Target, the ATP synthase epsilon chain from Hyphomicrobiales: MADTFTFELVSPEKLMLSGAAEIVTVPAVEGDMGVLSNHAPVMTSLRPGLVSVKMADGDETEYFVKGGFADITPDAVTVLAEFAIPRGELTSEMMAGQRKAAEEAMNAEKDENRKADHQSYLDQLTHFEETHL

Starting design, a 66-residue minibinder: SEKKRMVKDWLKKRLGWSPKRNPDKEDEPPLLQYTFFDENGKEIDLEKLSDRQLKILRVVAAILAR

In silico complex, binder last:
Amino acid sequence: MADTFTFELVSPEKLMLSGAAEIVTVPAVEGDMGVLSNHAPVMTSLRPGLVSVKMADGDETEYFVKGGFADITPDAVTVLAEFAIPRGELTSEMMAGQRKAAEEAMNAEKDENRKADHQSYLDQLTHFEETHL
Amino acid sequence: SEKKRMVKDWLKKRLGWSPKRNPDKEDEPPLLQYTFFDENGKEIDLEKLSDRQLKILRVVAAILAR
Repeated sequence: MADTFTFELVSPEKLMLSGAAEIVTVPAVEGDMGVLSNHAPVMTSLRPGLVSVKMADGDETEYFVKGGFADITPDAVTVLAEFAIPRGELTSEMMAGQRKAAEEAMNAEKDENRKADHQSYLDQLTHFEETHL
Repeated sequence: SEKKRMVKDWLKKRLGWSPKRNPDKEDEPPLLQYTFFDENGKEIDLEKLSDRQLKILRVVAAILAR
């Protein structure tokens, strides 16, 4: 028996997943981060990528997320994401739309430091497409 | 609207903050479309937030602005 914690993934469209989990891996900006029960408190931004979760009932699922963050505590993990979808439902057409929106936001940005952030984000989306689609 | 309620509830529970929409700022980025207030009703000053807190509000605002 493994210890569990509360996991929640929330997107603009729906509550994607909520329940007791044994393990969650999030695509933190500093690297993939695996979370078990009693993890020290961490709040981190997420790069576009896969959130993988093993639920207490045995379900294992993956979600593509973008524009989100993870709020990690010893007894709970909360992921809020601007975009989230089960991996099996993700298409190249959807990713092209996300990349186009990021390009438009970058081109509209006037602050050179913020523009570089947009470029980095766009590069992360492209990398994900090249490695997973 | 259900997910917006959830995000607002999460924000209130976790940070004690509540958002109010700025109707005259529909053309602005999502973060600027909202003003956030603490549990005492005082406006949250975005310039005094840590990078972490600002990123939380950016995600929250993006969800609320949809």

The site lies mostly on the target's strands, where nonpolar V10, L15, M43, F69 and L80 mix with acidic E8, D71 and E82. Loops add P12, E13 and G67. All structures and effects here are computed, not measured, with each effect taken from how a prediction rates the interface. The starting design, the first template, has no reliable placement on the target.

The first variant changes I to Y at position 63, in the binder's second helix, and predicted affinity falls. Neither design is placed with confidence, so contacts cannot explain why.

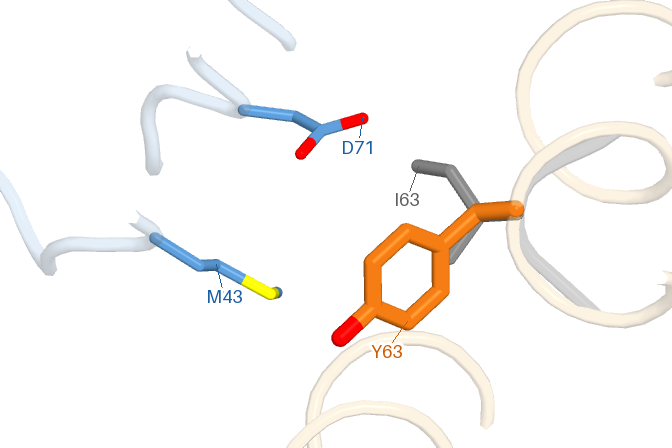
I to Y at position 63, with the old binder overlaid on the new pose, the old side chain gray, the new one orange, and target M43 and D71 blue. Here and below, any dashes link polar atoms that lie close in one sampled model; the text goes by what most predictions agree on, which may be fewer bonds.

Combining K to E at position 3, V to L at position 7, R to K at position 52 and I to E at position 63 is predicted to destabilize the complex. The pose stays uncertain, and no substitution can be singled out.

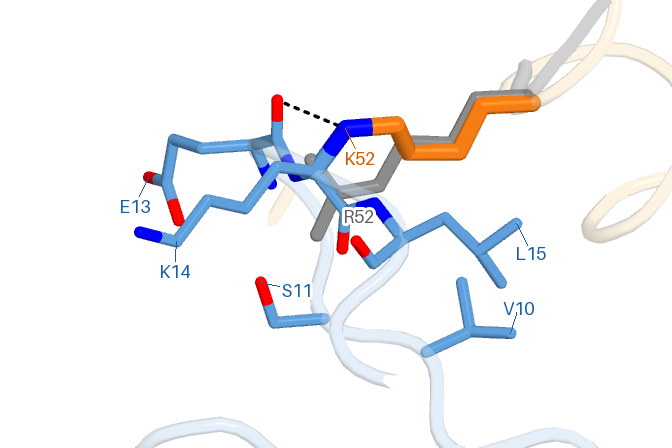
R to K at position 52, with the old binder overlaid on the new pose, near target V10, E13 and K14.

With V to A at position 60, predicted affinity is about unchanged. Trimming this second-helix side chain leaves the placement unresolved, and the template stays.

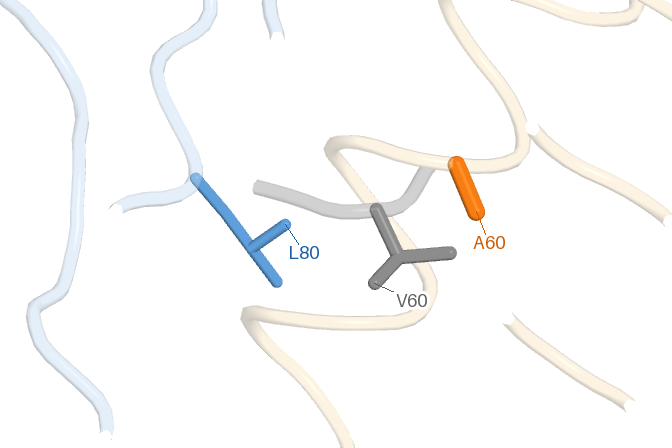
V to A at position 60, with target L80.

With W to L at position 10, predicted affinity rises sharply. The binder now has a defined pose, with L10 in its first helix resting against target D71 and T78. Leucine plausibly fits against the strands where the bulky indole could not. This variant becomes the template.

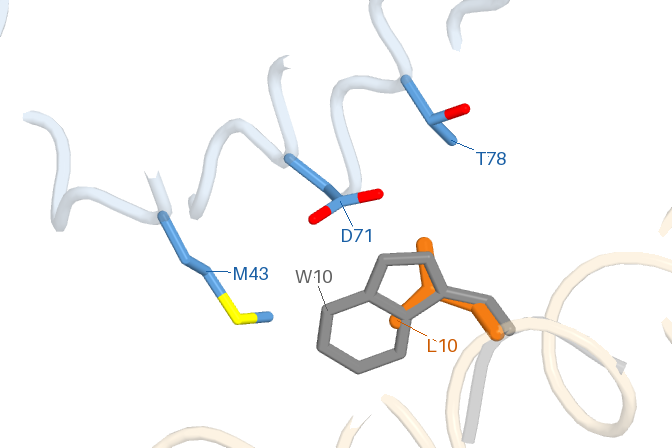
W to L at position 10, with the old binder overlaid on the new pose, near target M43, D71 and T78.

Changing E to Q at position 2 leaves predicted affinity roughly level. Glutamate grazes target L15 and neutral glutamine lies more fully against it, but the closer contact seems to matter little. The template keeps E2.

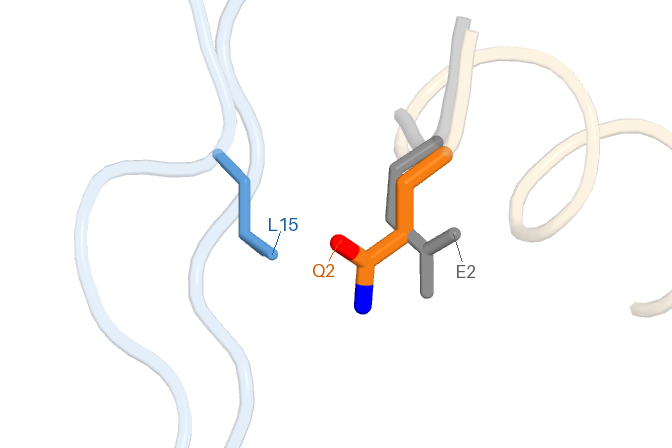
E to Q at position 2, with target L15.

R to T at position 66, the binder's terminal residue, is predicted to destabilize the complex. Both residues lie against target P12, and threonine adds a hydrogen bond to its backbone, so the contacts do not account for the loss.

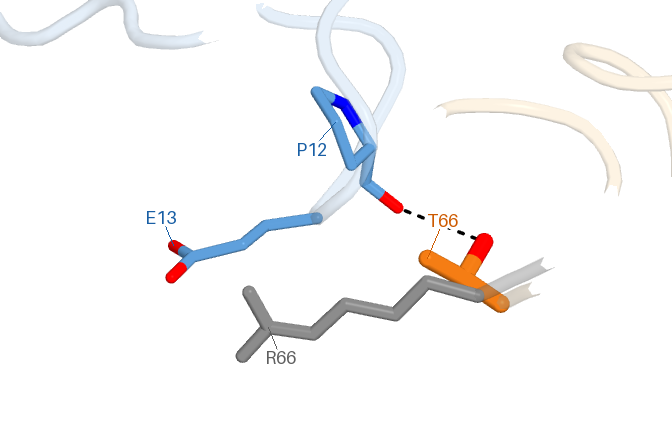
R to T at position 66, with target P12 and E13.

The next variant carries K to F at position 3, L to W at position 10, K to W at position 55 and A to L at position 62. Predicted affinity falls steeply, and the pose becomes uncertain. In the template, K3 touches target V10 and K14 and hydrogen bonds to the P12 backbone, while binder K55 and A62 make little contact. Restoring tryptophan at position 10 is a likely contributor, though not isolated here.

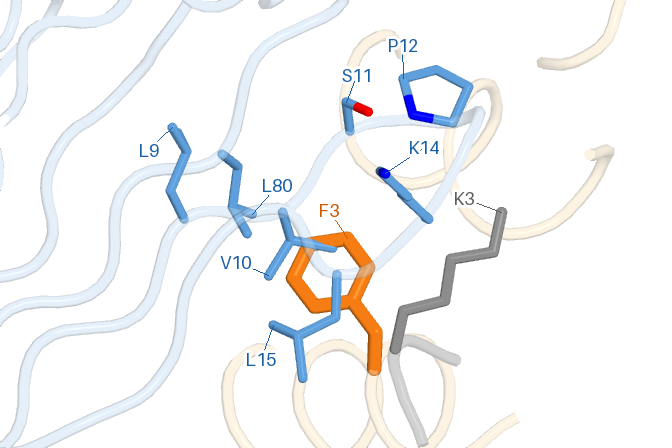
K to F at position 3, overlaid on the template's pose, near target V10, P12 and K14.

I to W at position 63 is predicted to destabilize the complex greatly. Isoleucine nestles among target V10, S11, P12 and L80, whereas the variant has no dependable pose. This mostly nonpolar patch probably lacks room for a large ring.

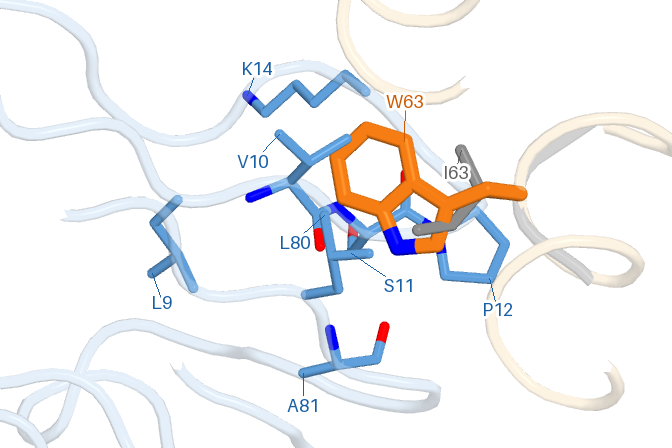
I to W at position 63, overlaid on the template's pose, near target V10, S11, P12 and L80.

With R to M at position 14, K to A at position 55, A to L at position 62 and R to E at position 66, predicted affinity falls sharply. The binder can no longer be placed reliably. Methionine cannot keep the salt bridge from binder R14 to target D71, though the other substitutions may also contribute.

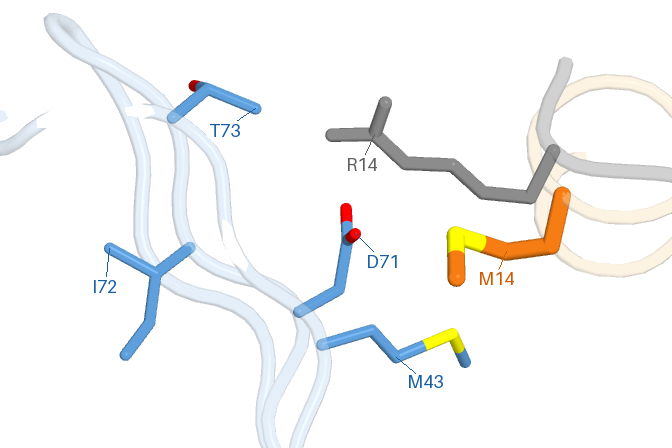
R to M at position 14, overlaid on the template's pose, near target M43 and D71.

On its own, R to N at position 14 is predicted to destabilize the complex severely. Arginine lies against target D71 and pairs with its charge, which short, neutral asparagine cannot do. The pose again becomes uncertain, suggesting that this salt bridge anchors the first helix.

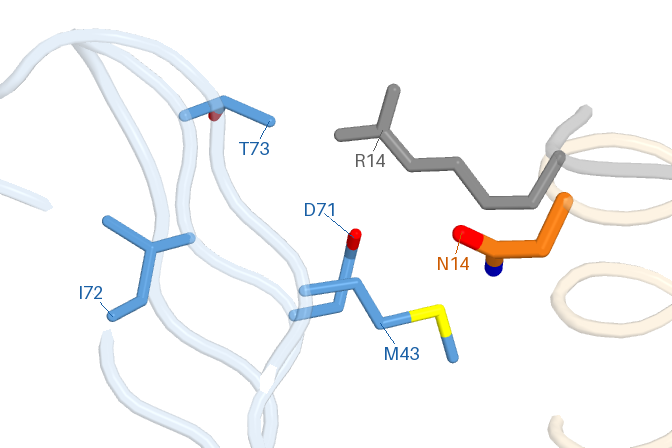
R to N at position 14, overlaid on the template's pose, near target M43, D71 and T73.

R to L at position 52 is predicted to stabilize the complex greatly. Arginine hydrogen bonds to the backbone of target M43, while leucine packs against M43 and S45. Binder K55 gains hydrogen bonds to target S45 and the G68 backbone, though binder V59 loses touch with target E82. A nonpolar side chain beside methionine appears to seat the second helix better. The template now carries L10 and L52.

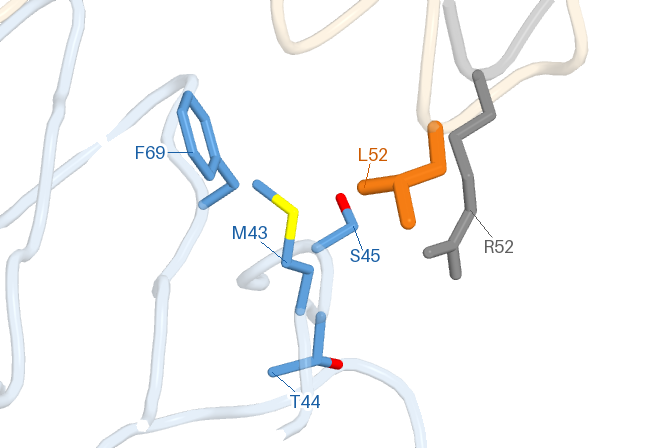
R to L at position 52, with target M43, T44, S45 and F69.

After K to N at position 3, predicted affinity falls by a wide margin. Lysine hydrogen bonds to the backbone of target P12, whereas asparagine bonds to the backbone of target S11, K14 and L15. Binder R58 also leaves target E82. Lysine's reach or charge may matter, but the contacts do not clearly explain so large a drop.

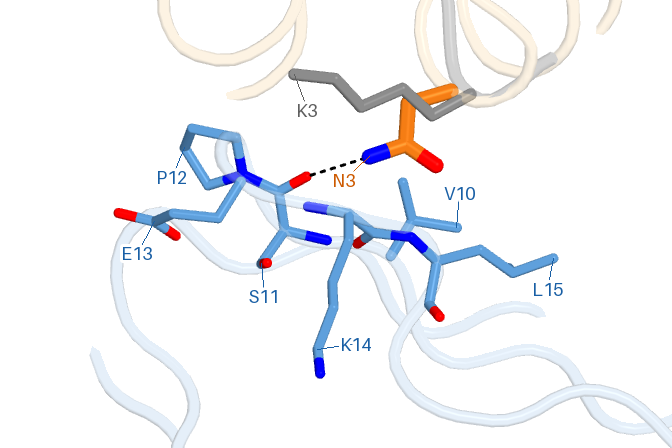
K to N at position 3, with target V10 through L15.

A to G at position 62 brings a large fall in predicted affinity. Alanine only brushes target P12 and E82, and glycine brushes P12 alone. Binder R58 loses target E82, while binder R66 gains a salt bridge to target E13. Since glycine is a poor helix former, the cost may lie in a less stable second helix.

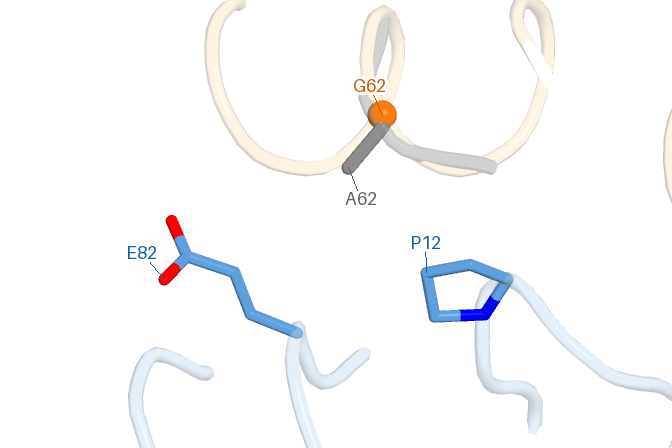
A to G at position 62, with target P12 and E82.

Together, M to I at position 6, Y to F at position 34, K to T at position 55 and V to T at position 59 are predicted to stabilize the complex. Binder I6 keeps target L15 and trades acidic E8 for V10, a better match for a nonpolar side chain. Binder T55 gives up lysine's hydrogen bonds but stays against target G68. Binder T59 adds target G68 and E82 to valine's contacts with F69, L80 and A81. Position 34 has no consistent contact either way. The credit cannot be divided, and all four enter the template.

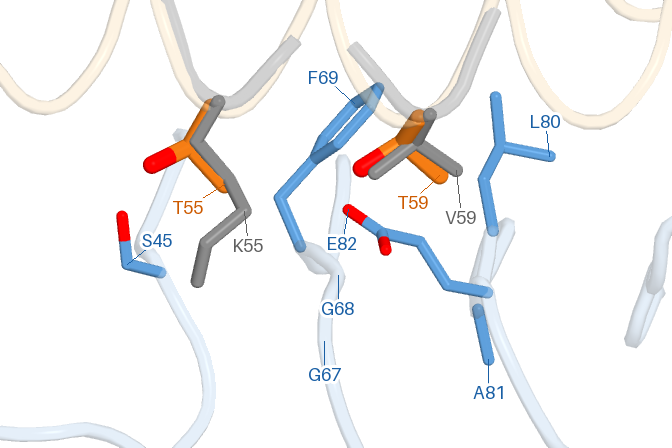
V to T at position 59 and K to T at position 55, with target S45, G68, F69, L80 and E82.

With A to V at position 62, predicted affinity holds about steady. Valine makes fuller contact with target P12 and E82, so there seems to be room here but little to gain from filling it. Alanine stays.

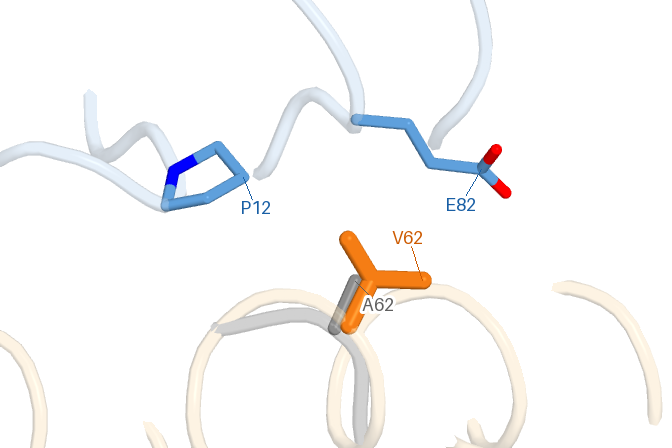
A to V at position 62, with target P12 and E82.

On changing T to Y at position 55, predicted affinity falls. Tyrosine keeps target G68, hydrogen bonds to its backbone and reaches S45, but binder L52 loses target M43, T44 and S45. The ring appears to displace packing worth more than it adds.

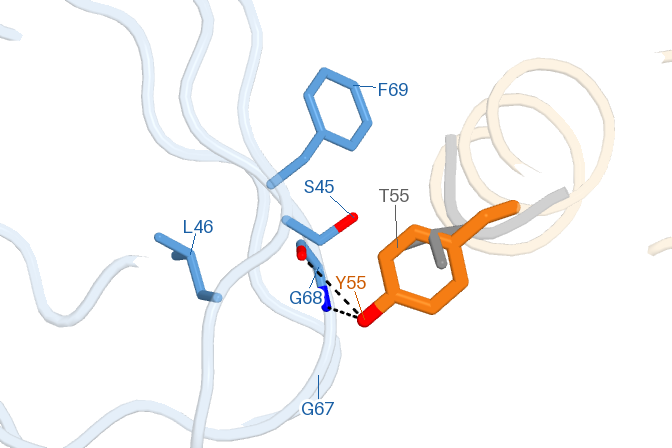
T to Y at position 55, with target S45, G68 and F69.

T to Q at position 59 is predicted to destabilize the complex strongly. Threonine fits against target G68, F69, L80, A81 and E82. Glutamine hydrogen bonds to the backbone of target G67 and E82 but packs only against L80, and binder K3, L52 and T55 lose contacts too. The longer side chain probably disturbs the fit across the interface.

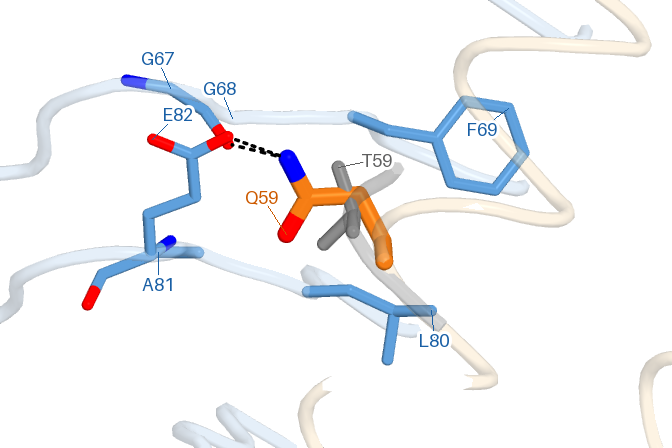
T to Q at position 59, with target G67, F69, L80 and E82.

Another variant combines E to A at position 2, I to V at position 6, L to Q at position 52 and R to H at position 66, and predicted affinity falls steeply. Binder A2 and V6 largely release target L15. Binder Q52 hydrogen bonds to the backbone of target M43 but loses T44 and S45, while binder H66 adds target E13 and a bond to the P12 backbone. Reduced nonpolar packing is a plausible cause, though no substitution is isolated.

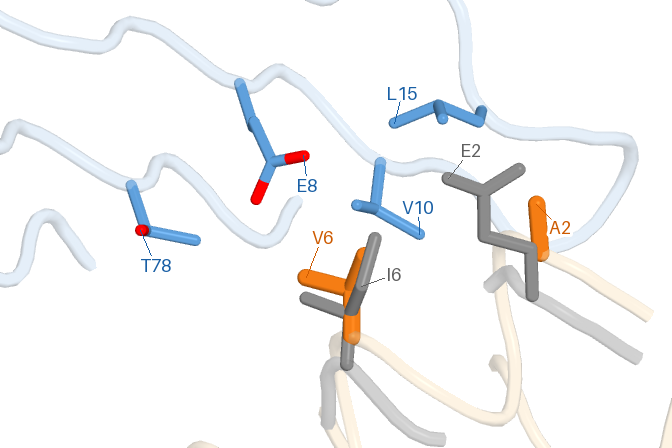
I to V at position 6 and E to A at position 2, with target E8, V10 and L15.

The best design carries I6, L10, F34, L52, T55 and T59, with a confidently modelled interface and predicted affinity far above the start: SEKKRIVKDLLKKRLGWSPKRNPDKEDEPPLLQFTFFDENGKEIDLEKLSDLQLTILRTVAAILAR

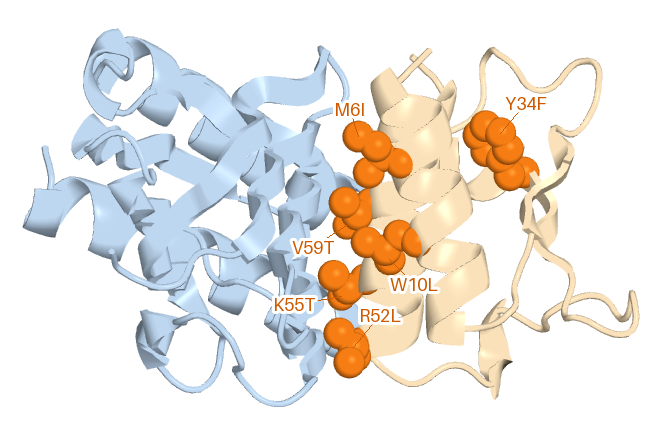
The final complex, with the target pale blue, the binder pale orange, and side chains that differ from the start as orange spheres.

The predictions favor two helices that lay compact side chains against the target's strands. On the first, they favor leucine at position 10 against target D71 and T78, arginine at 14 to pair with target D71, and lysine at 3 to reach the backbone of target P12. On the second, they favor leucine at 52 beside target M43 and isoleucine at 63 among target V10, P12 and L80. Isoleucine at 6 and threonines at 55 and 59 also fit, though their benefit is seen only in combination. Position 62 accepts alanine or valine, and arginine is preferred to threonine at 66.

The predictions disfavor large aromatic rings at binder positions 10, 55 and 63, glycine at 62, asparagine at 3 or 14, and glutamine at 59. Extra hydrogen bonds to the target's backbone are a poor guide to predicted affinity here, especially when they come at the expense of close packing.